Student: Which surface does this minibinder cover on its target, ATP synthase subunit delta from Acholeplasma laidlawii?

Target: MTSTIYSDALFKLALKEDAIESIIEQFETFVSLARDYPDWIVLLDSPMIRNRVKNKMLTELGIFDALFMNFLMLLVRHHQVRLYEDIYEQWIAKSRLNQKIAYVQLYSAKPLSKKRLNQLKEEIQDYLPGLEIEFNQHIDPTLIEGVKMTYQGRSIERSLKKALDDMRTNI

Starting binder: MFTREELRELVRSAASSEESGSELLALIDSNDDLSEEIKSAFRHLIKQLPEAAKENDPKKATILARLIYSFLIFLFGPK

Predicted structure:
Amino acid sequence: MTSTIYSDALFKLALKEDAIESIIEQFETFVSLARDYPDWIVLLDSPMIRNRVKNKMLTELGIFDALFMNFLMLLVRHHQVRLYEDIYEQWIAKSRLNQKIAYVQLYSAKPLSKKRLNQLKEEIQDYLPGLEIEFNQHIDPTLIEGVKMTYQGRSIERSLKKALDDMRTNI
Amino acid sequence: MFTREELRELVRSAASSEESGSELLALIDSNDDLSEEIKSAFRHLIKQLPEAAKENDPKKATILARLIYSFLIFLFGPK
């Protein structure tokens, strides 16, 4: 819920400013730094450090433009920088759709080969016409067999036939 | 009280080796206004400097040094 509010706000702003690609690059840079240095996130979200200091720390990096800096300062002000990964995942999905890319969540018990991934893309392409498919792979050892795919919170498997049937019923 | 130049030198020294970073770590540990959570996070960042400095990605080492330096300015720098 809260992450959705932030991702929606960033998407609207980036779209208005024609900055979606620039923000993708900057957000990926931020995520990479946060993953390499999680203690940095601890410091940014700490209520013991004043927001003015945190803003100066971000400015000293000199790698983010004004639009993305304003977004980071918003997260700092609300002590929610720790949500960055969930916000990023939601935001990138919205942004890729704007670029005609379907960002599909893929769950499997074991990592899939590139060959198998390409076969899956071909199998589901008709369900996502006009979109280039990219998978975000997740390993779920609790899956008994097969793969689970979701797009925009809906399953894309053999049950996509059901979604098409539902559309015909409602016409 | 430290000048900006002195703080830069502390960071540069800490990047050369873990032994050289002991002065900076002691400075952090001696600050009575910092919680242990903050001190621990800062110590971990400082201890990563030598490894980052040896990698083939000098931008990463520069960014980490700037992260640390910006906190030092806050803690010990001119007002």

Tutor: Its third and fourth helices cover a largely hydrophobic patch running from target Leu33 to Leu61, with acidic Asp36, Asp39 and Glu60 alongside. All structures and binding effects here are computed, not measured. Each variant is compared with the parent, the best design so far, and substitutions always refer to the binder.

Student: What does Lys60Gly/Leu64Ile/Tyr69Glu do?

Tutor: It is predicted to weaken binding. Glycine gives up the salt bridge to target Asp36, and binder Asp57 now sits near that like charge. Position 64 still touches target Tyr37, and 69 has no stable contact either way. Electrostatics may be responsible, but no substitution is isolated.

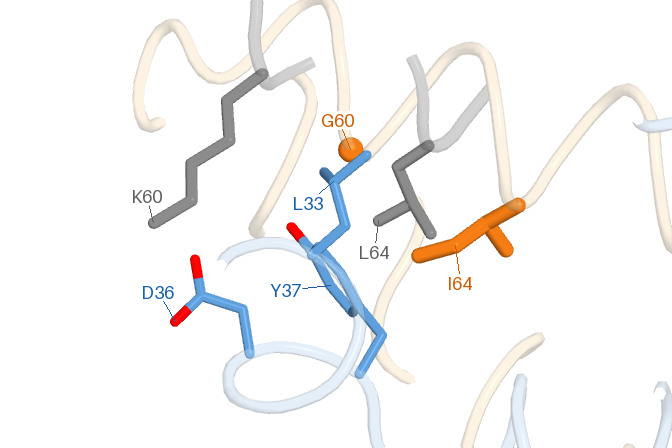
Lys60Gly/Leu64Ile near target Leu33, Asp36 and Tyr37, with old side chains gray, new ones orange and target residues blue. Only one of the repeated predictions is pictured each time, with dashes for its possible hydrogen bonds; the text goes by what most predictions agree on, which may be fewer bonds.

Student: And Lys60His/Ser70Phe?

Tutor: That ranks lower, and the binder cannot be placed reliably. Mostly uncharged histidine may be a poor partner for target Asp36, or phenylalanine may crowd target Met57 and Glu60, where serine fitted.

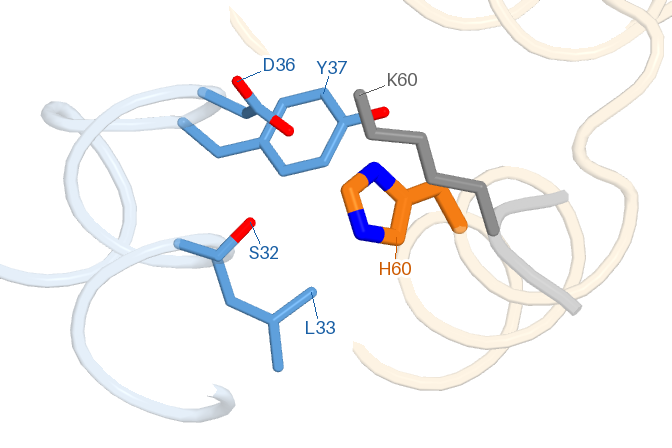
Lys60His near target Leu33, Asp36 and Tyr37.

Student: What about Ala41Arg?

Tutor: Predicted affinity is about unchanged. Arginine keeps alanine's contacts with target Asp39, Val42 and Leu43 and adds a salt bridge to Asp39, while binder Glu37 loses target Val42. An extra ion pair need not pay, perhaps because charged groups must shed water to form it.

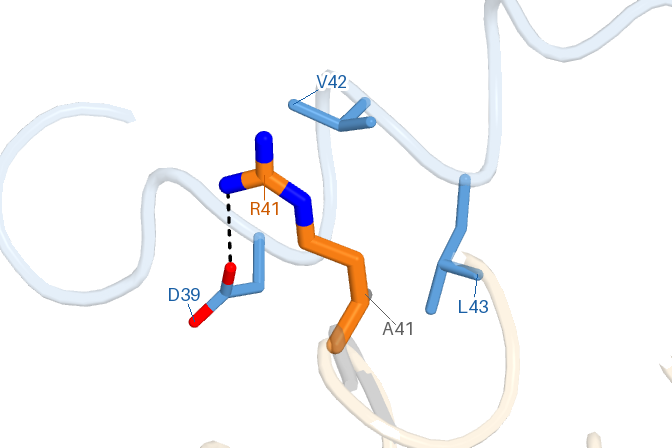
Ala41Arg with target Asp39, Val42 and Leu43.

Student: How does His44Phe fare?

Tutor: It ranks far worse, with no trustworthy bound arrangement. Histidine hydrogen-bonds to target Asp39, which phenylalanine's nonpolar ring cannot do.

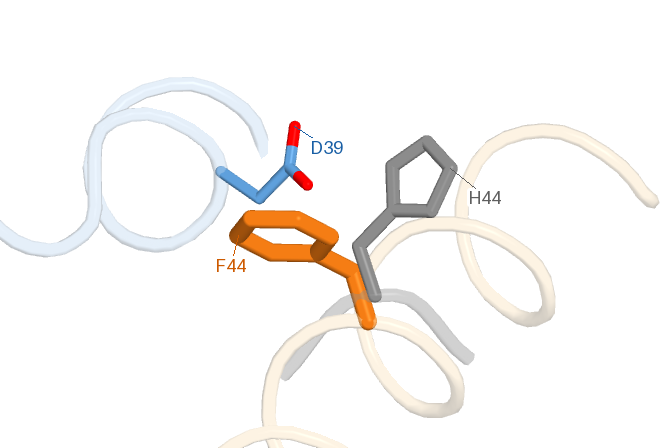
His44Phe beside target Asp39.

Student: And His44Glu?

Tutor: Predicted affinity decreases, and the placement is again uncertain. Glutamate would bring negative charge toward target Asp39. Both replacements suggest that this position needs a hydrogen-bond donor.

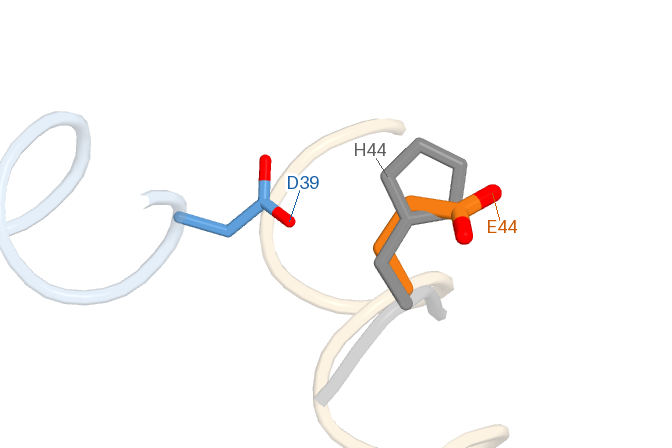
His44Glu beside target Asp39.

Student: What happens with Ala52Val/Lys60Met/Tyr69Asp?

Tutor: It is predicted to be very harmful, and no dependable complex emerges. In the parent, Ala52 only grazes target Tyr37 and Tyr69 has no lasting contact. Methionine cannot form lysine's salt bridge to target Asp36. That loss is a suspect in every variant at 60, though each also changes other positions.

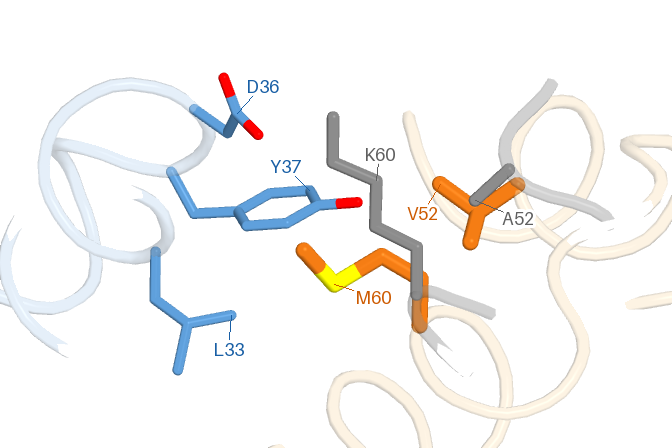
Lys60Met and Ala52Val near target Leu33, Asp36 and Tyr37.

Student: What does Ile38Trp do?

Tutor: It ranks lower. Tryptophan keeps target Leu43 and Ile49 and reaches target Met48, while binder Glu37 loses target Val42. The broader contact doesn't explain the decline, though the large ring may fit awkwardly.

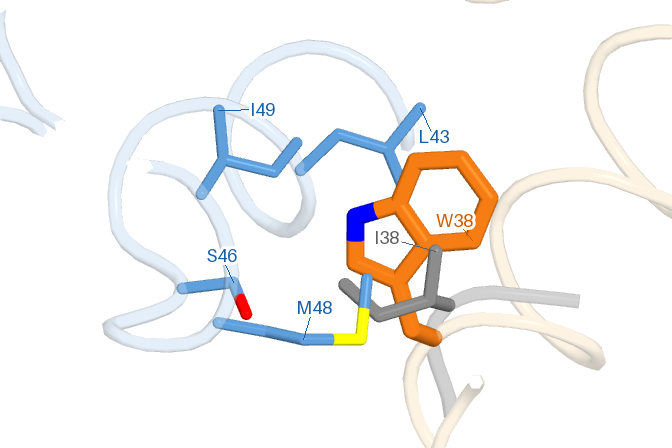
Ile38Trp with target Leu43, Met48 and Ile49.

Student: And Leu67Met?

Tutor: Predicted affinity increases greatly, and this becomes the parent. Leucine lies against target Trp40 and Leu61; methionine keeps Trp40 and trades Leu61 for Leu33 and Tyr37. Its flexible, unbranched chain and polarizable sulfur probably suit those aromatic rings.

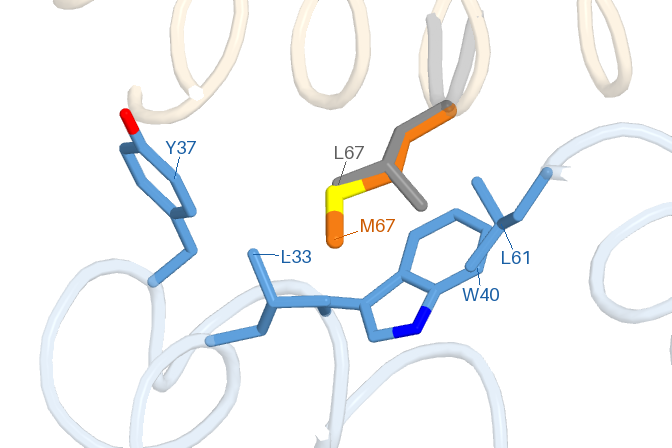
Leu67Met among target Leu33, Tyr37, Trp40 and Leu61.

Student: How about Arg66Tyr/Phe74Ile?

Tutor: That is predicted to weaken binding sharply. Arginine hydrogen-bonds to the backbone of target Leu61, a residue tyrosine merely brushes. Isoleucine keeps phenylalanine's contact with target Val53 and adds Lys56. Losing either arginine's grip or the ring at 74 could be the cause.

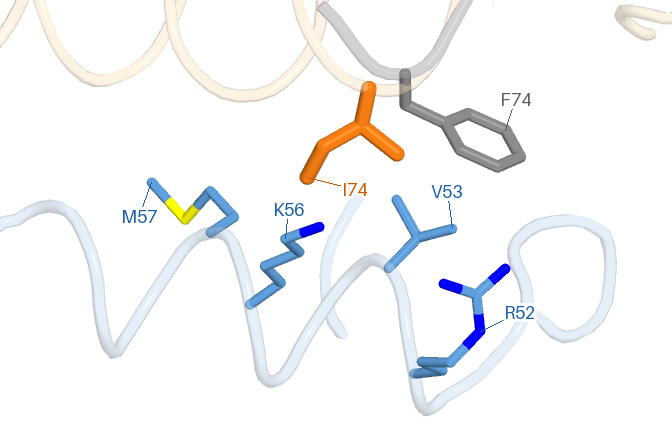
Phe74Ile near target Val53, Lys56 and Met57.

Student: What of Ser70Pro/Leu75Phe?

Tutor: It ranks higher, and both substitutions carry forward. Proline keeps target Met57 but drops Glu60, and Phe75 reaches target Ile49, where leucine had no stable contact. Binder Phe42 also gains target Leu43, while binder Ile38 loses several neighbours. Added hydrophobic contact may outweigh proline's usual cost in a helix, but the credit cannot be divided.

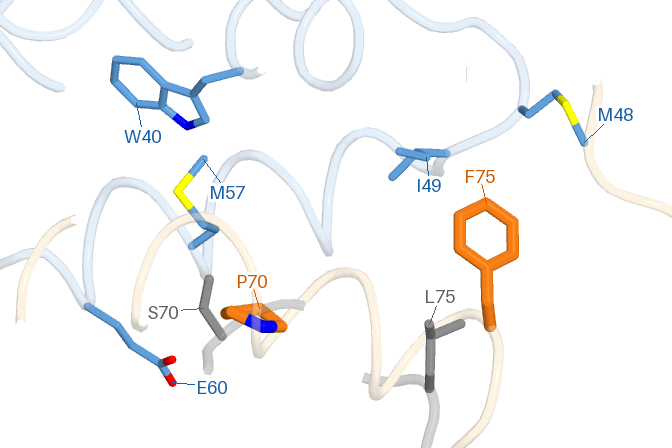
Ser70Pro/Leu75Phe near target Ile49, Met57 and Glu60.

Student: And Gln48His/Phe74Gln?

Tutor: It ranks level with the parent, which stays. Histidine still touches target Tyr37 but loses glutamine's hydrogen bond to the backbone of target Asp36. Gln74 keeps the contacts with target Ile49, Arg50 and Val53, and hydrogen-bonds to the backbone of target Met48 and Arg50. Gain and loss may cancel.

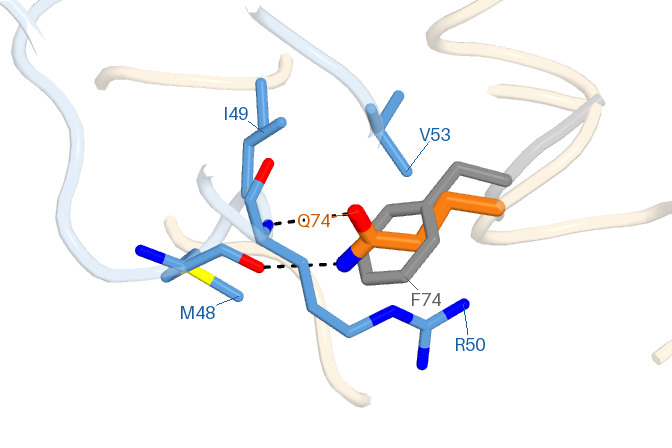
Phe74Gln with target Met48, Ile49, Arg50 and Val53.

Student: What does Leu45Arg do?

Tutor: Predicted affinity decreases steeply, and the binder's position becomes uncertain. Leucine nestles against target Tyr37, Asp39 and Trp40. Despite the nearby acid, this spot probably cannot accommodate a long, charged side chain.

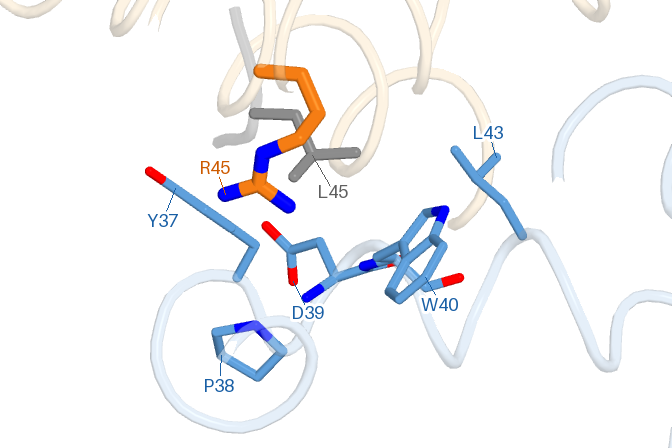
Leu45Arg near target Tyr37, Asp39 and Trp40.

Student: What about Ser40Ala/Ile63Val?

Tutor: It is predicted to be harmless, without any gain. Position 40 only skims target Asp39 in either form, and valine preserves isoleucine's contact with target Leu33.

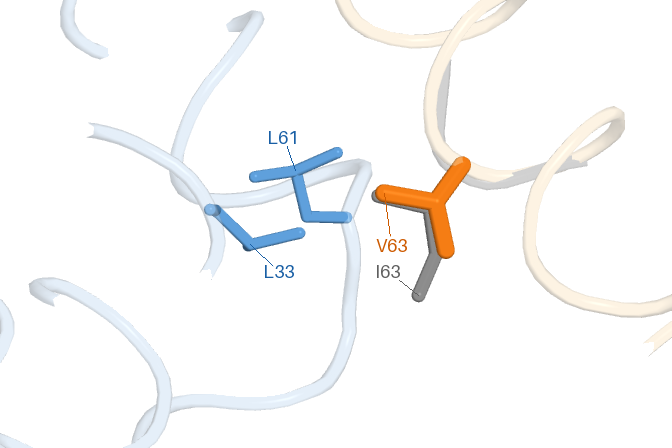
Ile63Val near target Leu33 and Leu61.

Student: And Leu34Met/Ile38Val/Phe74Gln?

Tutor: This is predicted to strengthen binding and becomes the parent. Gln74 again hydrogen-bonds to the backbone of target Met48 and Arg50, this time with binder Gln48 retained. Position 38 shifts from target Leu43 to Met48, which position 34 still only grazes. Glutamine's amide plausibly suits the loop's free backbone groups, but Phe74Gln never appears alone, so its share is unknown.

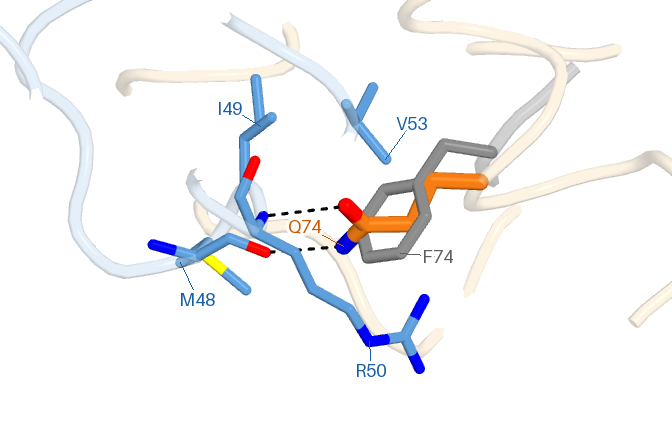
Phe74Gln beside target Met48, Ile49, Arg50 and Val53.

Student: How does Phe42Leu/Met67Arg fare?

Tutor: It ranks far lower. Position 42 loses target Leu43, position 67 loses target Tyr37 and Trp40, and binder Gln48 no longer bonds to target Asp36. Putting a charge into methionine's hydrophobic site is a likely cause, though the smaller residue at 42 may contribute.

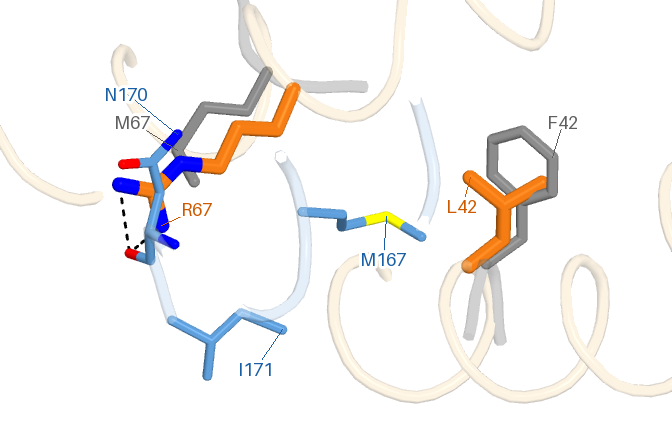
Met67Arg/Phe42Leu, with the old binder laid onto the new pose, near target Met167, Asn170 and Ile171.

Student: And Glu9Asp/Tyr69Phe?

Tutor: Predicted affinity hardly moves. Position 9 has no stable target contact before or after, and phenylalanine gives up only a glancing touch on target Glu60.

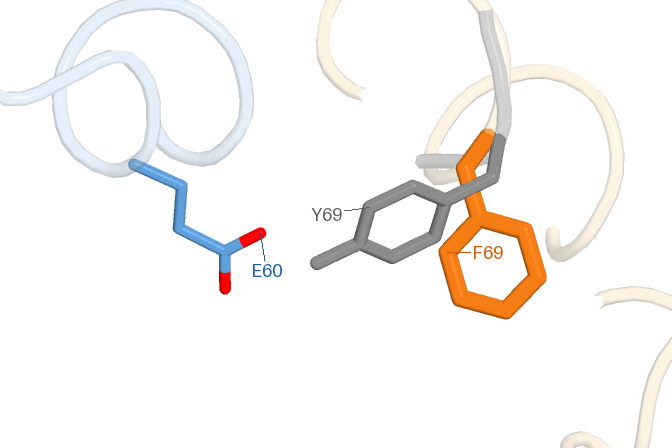
Tyr69Phe near target Glu60.

Student: What about Glu9Asp alone?

Tutor: It ranks about the same as the parent, as fits an exchange of acids on the first helix, out of contact with the target.

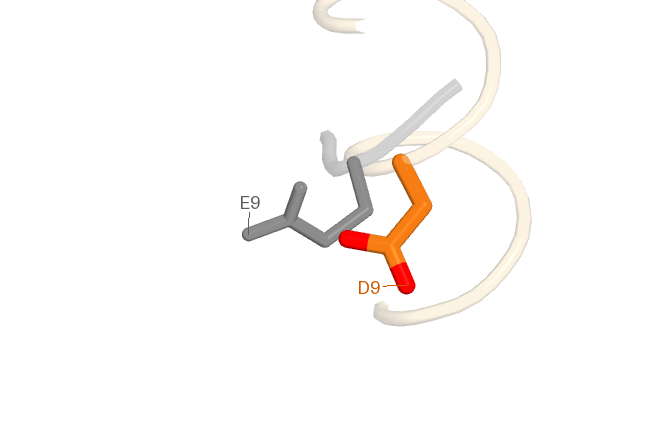
Glu9Asp, with no target residue close enough to draw.

Student: And Ser35Asp/Tyr69Phe/Ile73Ala?

Tutor: It is predicted to be neutral, so the parent stays. Aspartate makes fuller contact with target Met48 than serine does, but an acid presumably gains little from a nonpolar neighbour. Neither Phe69 nor Ala73 engages the target.

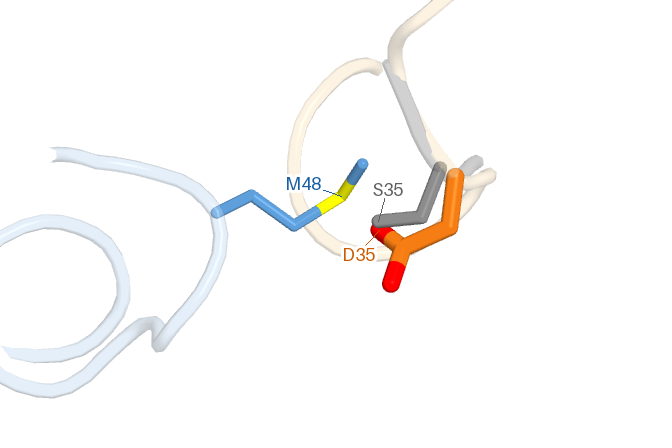
Ser35Asp beside target Met48.

Student: Which design is best overall?

Tutor: The one carrying Leu34Met/Ile38Val/Leu67Met/Ser70Pro/Phe74Gln/Leu75Phe. It ranks far better than the start, with a confidently predicted interface.

Final binder: MFTREELRELVRSAASSEESGSELLALIDSNDDMSEEVKSAFRHLIKQLPEAAKENDPKKATILARMIYPFLIQFFGPK

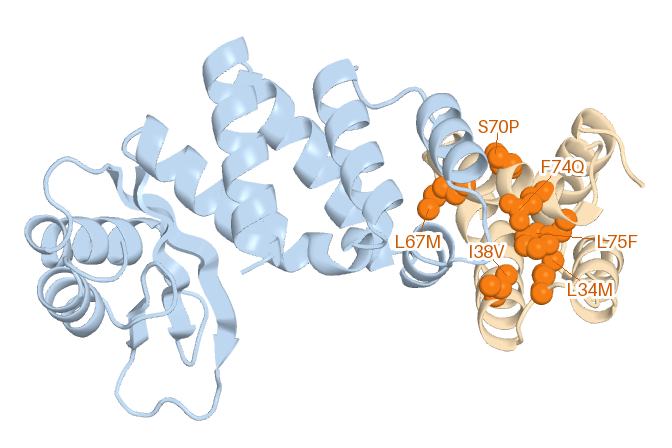
The final complex, with the target pale blue, the binder pale orange and side chains that differ from the start as orange spheres.

Student: So what does this target want from a binder?

Tutor: The predictions favor a hydrophobic centre. Binder Met67, the clearest single gain, and Leu45 meet target Tyr37 and Trp40. Binder Phe42, Phe71 and Phe75 cover the area around target Leu43 and Ile49, and compact Pro70 meets target Met57.

Around that centre, they favor hydrogen-bond donors, especially binder His44 for target Asp39. With less direct evidence, they support binder Lys60 and Gln48 at target Asp36, Arg66 at target Leu61, and Gln74 along the target loop from Met48 to Arg50. Binder positions 9, 40, 63, 69 and 73 appear to tolerate modest changes.

They argue against arginine at binder 45 and probably 67, a nonpolar or acidic residue at 44, tryptophan at 38, and probably removing the positive charge at 60.